A tryptophan, set where a strand gives way to a loop, is the most distinctive residue of this site on a MYM-type domain-containing protein from Haloferacaceae. The binder is a 90-residue minibinder. All structures and outcomes here are computed, and none has been tested by experiment.

Target sequence: MPLSEYTGQSPLGNEDATVVRVVPHRLWQPGQTRTEACTNCGEELVLSEEHLLVVLEERGTRTRRYFSEESCIRAWLGEEKQD

Starting binder: LNIRARRRNGRFFFFVLADSGRRYYFVVELDPNYVDGGPAFAIRQYRYSTGEELGLPFYLPALPEYLNLSDKEKERLFRRTVREILRAQQ

Predicted structure:
Amino acid sequence: MPLSEYTGQSPLGNEDATVVRVVPHRLWQPGQTRTEACTNCGEELVLSEEHLLVVLEERGTRTRRYFSEESCIRAWLGEEKQD
Amino acid sequence: LNIRARRRNGRFFFFVLADSGRRYYFVVELDPNYVDGGPAFAIRQYRYSTGEELGLPFYLPALPEYLNLSDKEKERLFRRTVREILRAQQ
């Protein structure tokens, strides 16, 4: 599933938030290591290592959410896999 | 660690001989349309022998204080950044 197919979707239970973009990502911050928790599973992500970035828009404000892998994005959006 | 810098067509190149003996080069270029609409410097690492891009670009947000730097000052900033990246990969 192309990452662009998540654009326009909302997290389960929050229709006010809309996914603007999903991208594979590495961020460099001079002089320090930045970490974030995966929005779905809580795994600690070192942002200078590869991860997935989701840009959300909610009430005209853009925020960033970080994910360890694509399956975490699908779970967070409420997409359940079929047997 | 040896880093030699070159500038061409608005891009900064850093040719590296790492302590391991491996040779890389980095290309730093302004990306005006970074993921949330603000500018960032995309820092791409390549294997010197093959030209293969190694992983995803590192993004350095292009803060106004960085954008206002002279090319010489930007080169100094990017050289330090490349050095930090290489140390983190050790």
């Amino acid at each position: 599933m192309p990452l662009s197919e998540y654009t326009g979707q909302s997290p389960l239970g929050n229709e006010d938030a809309t996914v603007v973009r999903v991208v594979p990502h590495r961020l460099w911050q001079p002089g320090q290591t930045r970490t974030e928790a995966c929005t779905n599973c809580g795994e600690e992500l070192v942002l200078s290592e590869e991860h997935l970035l989701v840009v959300l828009e909610e009430r005209g404000t853009r925020t960033r959410r970080y994910f360890s892998e694509e399956s975490c994005i699908r779970a967070w959006l409420g997409e359940e896999k079929q047997d | 660690l040896n880093i030699r810098a070159r500038r061409r067509n608005g891009r900064f190149f850093f040719f590296v001989l790492a302590d391991s003996g491996r040779r890389y080069y980095f290309v730093v270029e302004l990306d005006p349309n970074y993921v949330d609409g603000g500018p960032a410097f995309a820092i791409r690492q390549y294997r010197y022998s093959t030209g293969e891009e190694l992983g995803l670009p590192f993004y350095l947000p292009a803060l106004p204080e960085y954008l206002n730097l002279s090319d010489k000052e930007k080169e100094r900033l990017f050289r330090r950044t490349v050095r930090e990246i290489l140390r983190a990969q050790q």

Each candidate adds mutations to the parent sequence, the best design so far, and is compared with it. The first parent is the starting binder, which has no reliable modelled placement on the target.

## Candidate 1

Val35 to Pro, in a binder loop, and Pro61 to His, in strand 5, are predicted to strengthen binding greatly. A defined complex appears, with Pro35 against target Arg21, Val23 and Leu53, and His61 against target Leu27 and Arg64. Proline may stiffen the loop, while removing one may suit the strand, but the effects cannot be separated. This becomes the parent sequence.

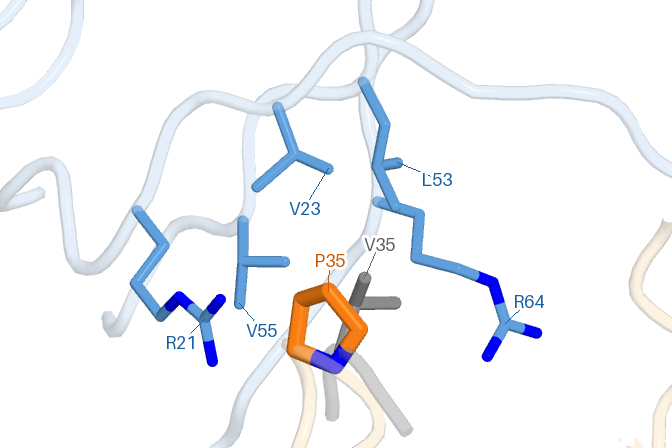
Val35 to Pro near target Arg21, Val23 and Leu53, with the old side chain gray, the new one orange and target residues blue. Dashes in these pictures mark polar contacts in a single prediction; only those that persist from model to model count as bonds in the text.

## Candidate 2

Pro35 to Tyr, Asp36 to Ala in the same loop, and His61 to Pro are predicted to weaken binding sharply. Tyr35 hydrogen-bonds to target His25 but leaves Arg21 and Val23. Ala36 trades a salt bridge to target Arg64 and packing on Val55 for a backbone hydrogen bond to Arg62. Pro61 also loses target Arg64.

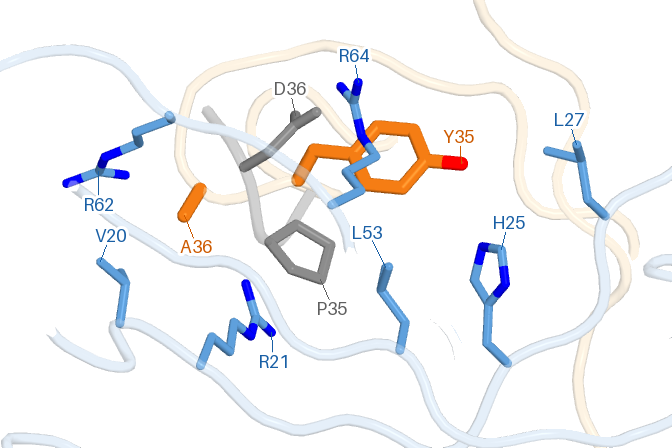
Pro35 to Tyr and Asp36 to Ala, with target Arg21, His25, Leu53, Arg62 and Arg64.

## Candidate 3

Combining Pro35 to Tyr, Asp36 to Pro and, in helix 2, Thr81 to Val is predicted to weaken binding substantially. Tyr35 only grazes the target, and Pro36 rests against target Arg64 with no charge to pair with it. Val81 adds target Pro30 to its contact with Trp28, while binder Leu77 loses Pro30.

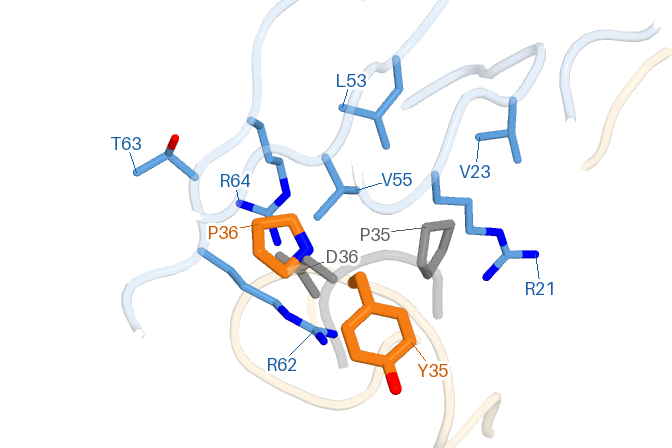
Pro35 to Tyr and Asp36 to Pro, with target Arg21, Val23, Val55 and Arg64.

## Candidate 4

With Tyr34 to Phe in the loop and Leu60 to Gln in strand 5, binding is predicted to weaken greatly. No dependable complex remains. In the parent, Tyr34 hydrogen-bonds to target His25 and Leu60 lies against target Pro30. Phenylalanine lacks the hydroxyl, and polar glutamine probably suits a proline ring less well.

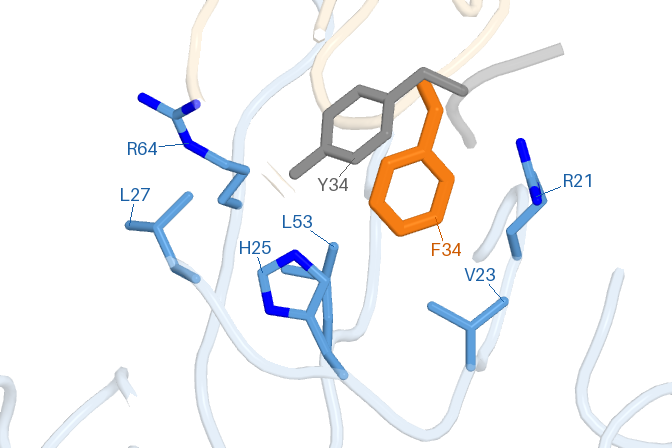
Tyr34 to Phe, with target Val23, His25 and Leu27.

## Candidate 5

Asp36 to Ala with His61 to Leu is predicted to weaken binding. Ala36 touches target Arg64 but cannot form the salt bridge, and Leu61 keeps target Leu27 while losing Arg64. Binder Pro35 also trades its packing on target Arg21 and Leu53 for a backbone hydrogen bond to Arg21. The arginine at target position 64 may need a polar partner.

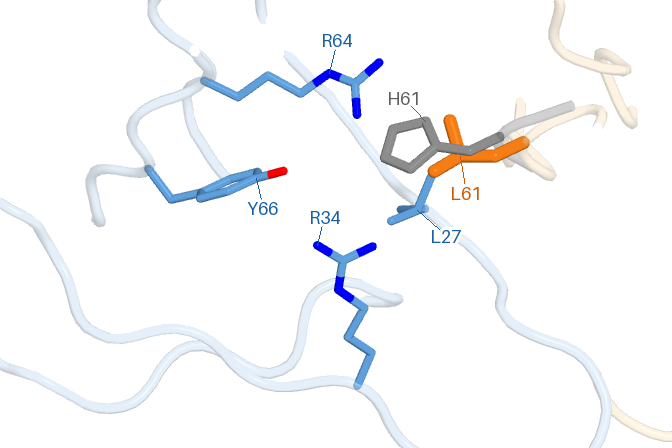
His61 to Leu, with target Leu27 and Arg64.

## Candidate 6

Asp36 to Lys and Phe58 to Gln, in strand 5, are predicted to weaken binding severely. The binder no longer settles into a clear position. Lysine brings positive charge to where aspartate paired with target Arg64, and glutamine removes the ring that lay against target Arg26 and Trp28. Either could be responsible.

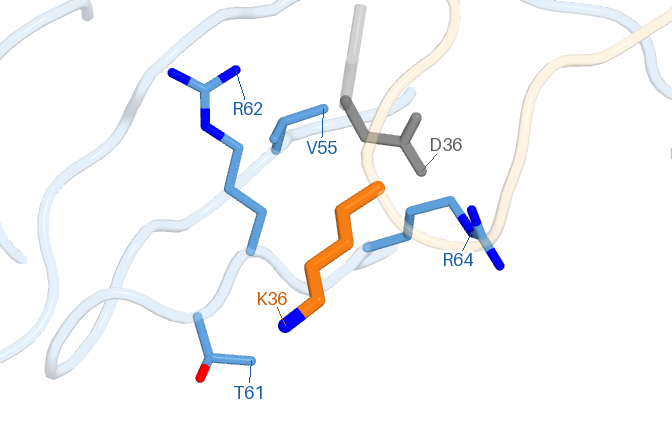
Asp36 to Lys, laid onto the parent's pose, with target Val55, Arg62 and Arg64.

## Candidate 7

Pro57 to Tyr, in the loop before strand 5, and Arg80 to Asn, in helix 2, are predicted to weaken binding greatly. The modelled placement becomes unreliable. In the parent, Pro57 only brushes target Arg26, and Arg80 skims target Pro30 and Gly31, so contacts do not explain the loss. The binder's own shape may suffer.

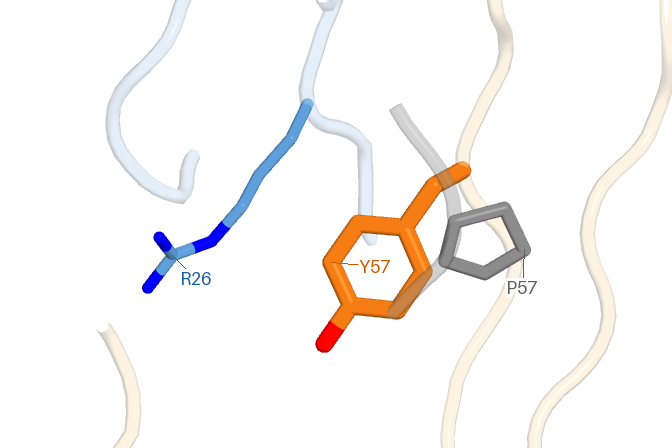
Pro57 to Tyr, with target Arg26.

## Candidate 8

Pairing Tyr34 to Phe with Arg80 to Lys is predicted to weaken binding sharply. Both mutations are conservative, yet no trustworthy complex forms. Since Arg80 has little contact in the parent, the lost hydroxyl facing target His25 is the likelier cause, though it is not isolated.

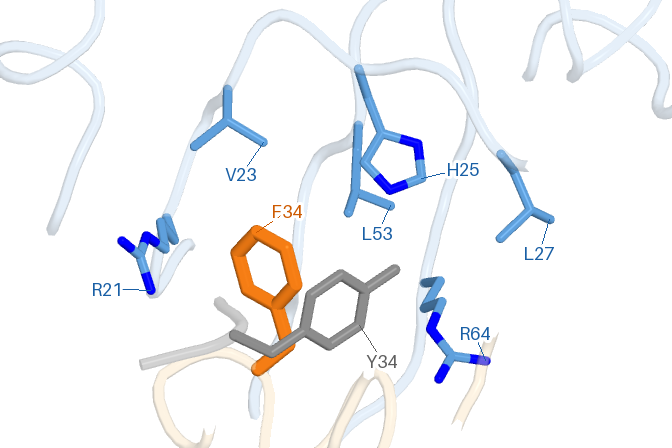
Tyr34 to Phe, with target His25, Leu27 and Leu53.

## Candidate 9

Gly38 to Ser, in the loop, and Thr81 to Val are predicted to strengthen binding. Ser38 hydrogen-bonds to target Arg64, where glycine had no stable contact. Val81 swaps a hydroxyl for a methyl group and reaches target Pro30 as well as Trp28, a plausible match for these largely nonpolar rings. Binder Arg80 also settles against Pro30. Both mutations enter the parent sequence.

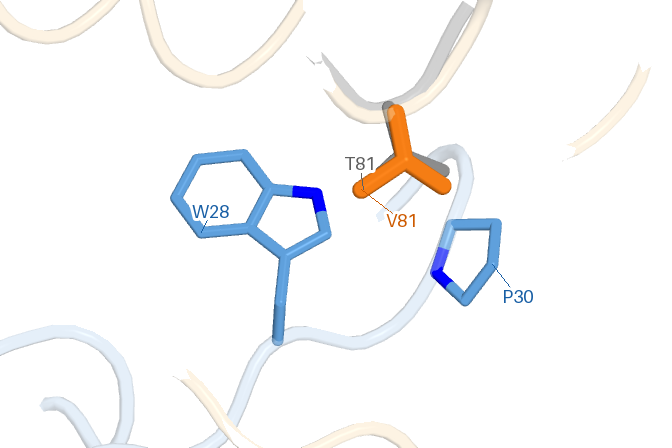
Thr81 to Val, with target Trp28 and Pro30.

## Candidate 10

Phe58 to Val and Glu84 to Gln, in helix 2, are predicted to weaken binding greatly. Val58 still meets target Arg26 and Trp28, though with a smaller side chain. Gln84 keeps the hydrogen bond to target Trp28 but loses Pro30 and the bond to the Gly31 backbone, which may favor a carboxylate. Binder Leu56, His61 and Leu77 lose contacts too.

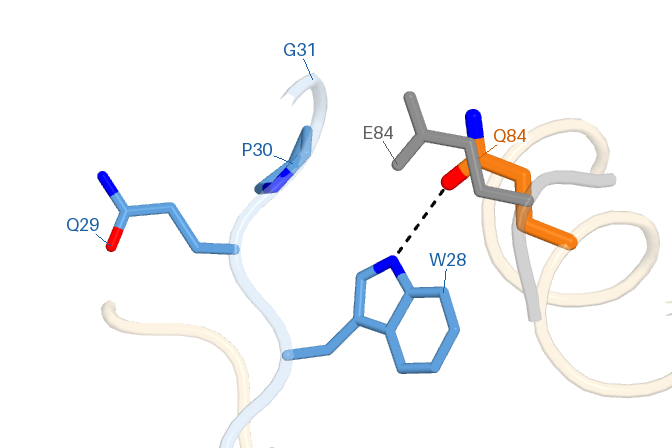
Glu84 to Gln, with target Trp28, Pro30 and Gly31.

## Candidate 11

Binding is predicted to weaken severely with Phe58 to Met and Leu60 to Pro. The complex is no longer well defined. Methionine lacks the flat ring that faced target Arg26 and Trp28. Proline replaces the leucine on target Pro30 and may distort strand 5.

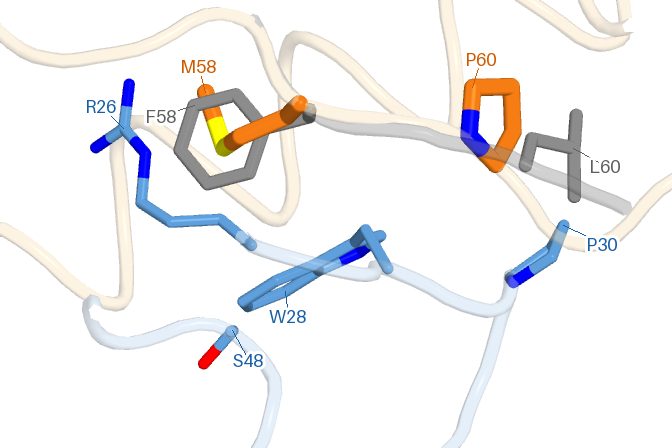
Phe58 to Met and Leu60 to Pro, with target Arg26, Trp28 and Pro30.

## Candidate 12

Tyr34 to Phe with Val81 to Ile is predicted to weaken binding substantially. Phe34 stays against target His25 without the hydrogen bond, while Ile81 keeps target Trp28 and Pro30. Binder Pro35 loses target Val23, and binder Leu60 loses Pro30. The recurring losses with Phe34 suggest that the hydroxyl matters, although another mutation accompanies it each time.

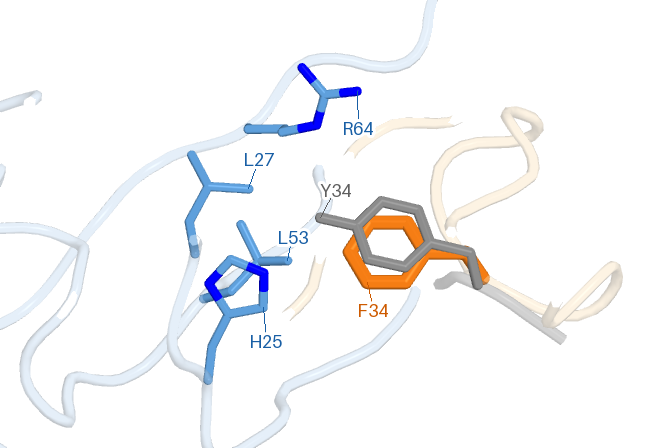
Tyr34 to Phe, with target His25, Leu53 and Arg64.

## Candidate 13

Asp36 to Tyr and Ser38 to Gln are predicted to weaken binding greatly. Tyr36 turns to target Val20 and Arg62, giving up the Arg64 salt bridge, and Gln38 touches Arg64 without serine's hydrogen bond. Binder His61 leaves that arginine too, and binder Leu77 and Arg80 leave target Pro30. Extra bulk seems a poor substitute for the polar pairings.

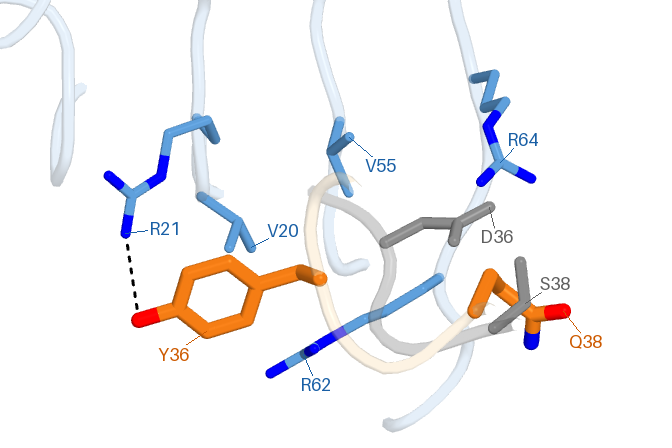
Asp36 to Tyr and Ser38 to Gln, with target Val20, Arg62 and Arg64.

## Candidate 14

Leu56 to Pro, in the loop before strand 5, and His61 to Glu are predicted to weaken binding. Pro56 keeps leucine's contacts with target Pro24, His25, Arg26 and Glu50. Glu61 forms a salt bridge with target Arg64 but leaves Leu27. New backbone hydrogen bonds to target Arg26 also appear, yet the gains apparently do not offset packing lost on target Leu27, Val23, Val55 and Pro30.

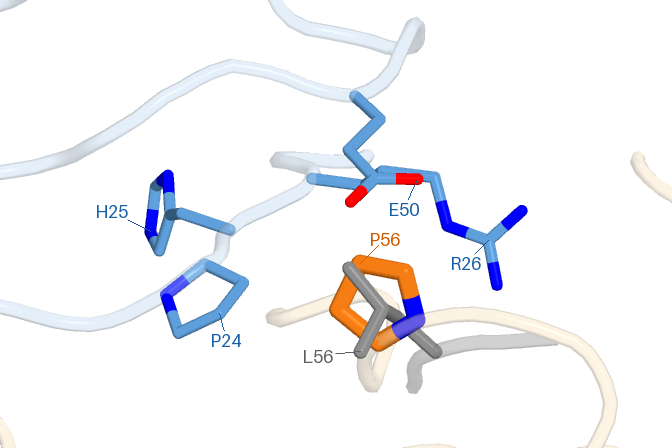
Leu56 to Pro, with target Pro24, His25, Arg26 and Glu50.

## Candidate 15

Together, Pro35 to Tyr and Asp36 to Ala are predicted to weaken binding. Tyr35 leaves target Arg21 and Val23 and hydrogen-bonds to His25, while binder Tyr34 loses its own bond to that histidine. Ala36 bonds to target Arg62 through the backbone, but the Arg64 salt bridge is gone. The loop seems to exchange contacts more than add them.

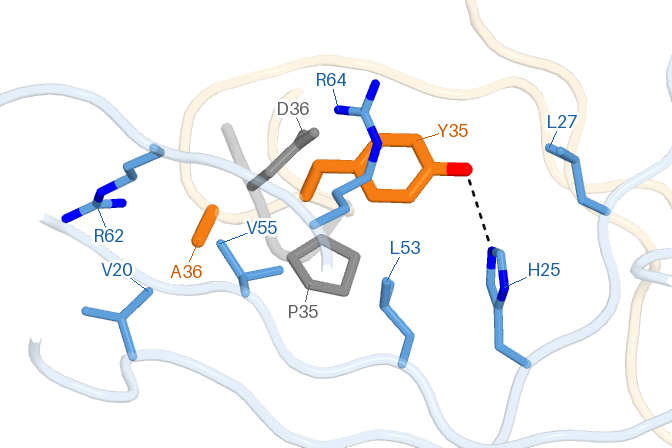
Pro35 to Tyr and Asp36 to Ala, with target His25, Leu53, Arg62 and Arg64.

## Candidate 16

Gly37 to Ile and Leu63 to Pro, both in loops, with Leu86 to Ile in helix 2, are predicted to strengthen binding. Glycine only grazed target Arg62, whereas Ile37 packs against target Val55 and Arg64. Binder Asp36 shifts its salt bridge from target Arg64 to Arg21 and adds a backbone hydrogen bond to Arg62, while binder Pro35 moves from Arg21 to Val55. Positions 63 and 86 make no lasting contact before or after, so Ile37 is the likeliest contributor, though untested alone. All three join the parent sequence.

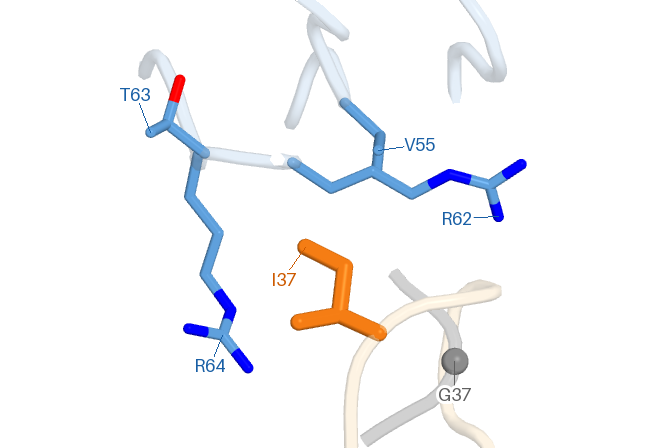
Gly37 to Ile, with target Val55, Arg62 and Arg64.

## Candidate 17

Pro35 to Tyr with Arg80 to Lys is predicted to weaken binding sharply. Tyr35 keeps target Val23, Leu53 and Val55 and adds Arg21, while Lys80 slips off target Pro30 and only skims Gly31. Binder Asp36 trades its backbone bond to target Arg62 for a salt bridge. These shifts hardly explain so large a loss, and proline's rigidity may be what is missing.

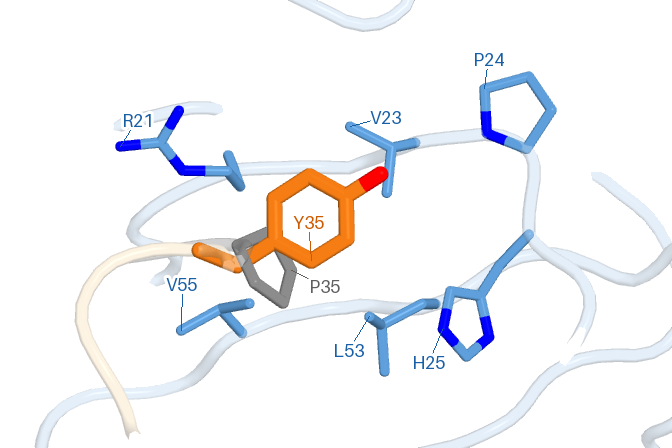
Pro35 to Tyr, with target Arg21, Val23, Leu53 and Val55.

## What the target wants

Candidate 16 is the best design overall, with a confidently modelled interface and far stronger predicted binding than the start. It carries Pro35, Ile37, Ser38, His61, Pro63, Val81 and Ile86.

Final binder: LNIRARRRNGRFFFFVLADSGRRYYFVVELDPNYPDISPAFAIRQYRYSTGEELGLPFYLHAPPEYLNLSDKEKERLFRRVVREIIRAQQ

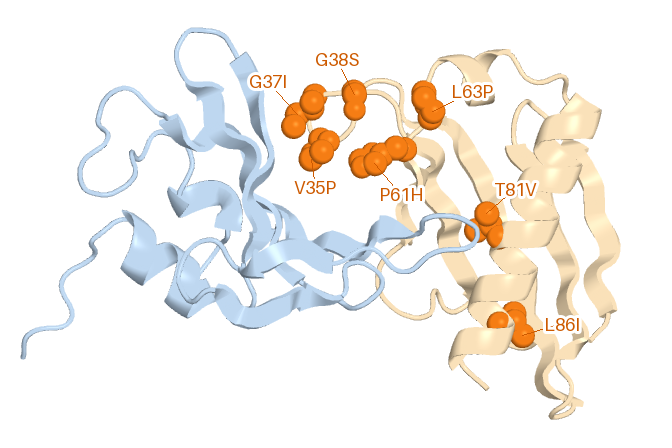
The final complex, with the target pale blue, the binder pale orange and side chains that differ from the start as orange spheres.

Around target Trp28 and Pro30, the predictions favor an aromatic ring at binder position 58, nonpolar Leu60, Val81 and Ile85, and Arg80 against the proline. Binder Glu84 supplies hydrogen bonds to target Trp28 and the Gly31 backbone. Alongside, binder Tyr59 pairs backbone to backbone with target Arg26 and Trp28, Leu56 covers target Pro24 to Arg26, and His61 covers target Leu27.

In the binder loop, the predictions favor Tyr34 with its hydroxyl for target His25, and Pro35 and Ile37 for the nonpolar patch of target Val23, Leu53 and Val55. The surrounding target arginines suit an acid at binder position 36 and a small hydrogen-bonding side chain at 38.

The predictions argue against removing the binder's Tyr34 hydroxyl, Asp36 charge or Phe58 ring, and against tyrosine at 35 or proline at 60 or 61. Every candidate combines mutations, so these preferences remain inferences.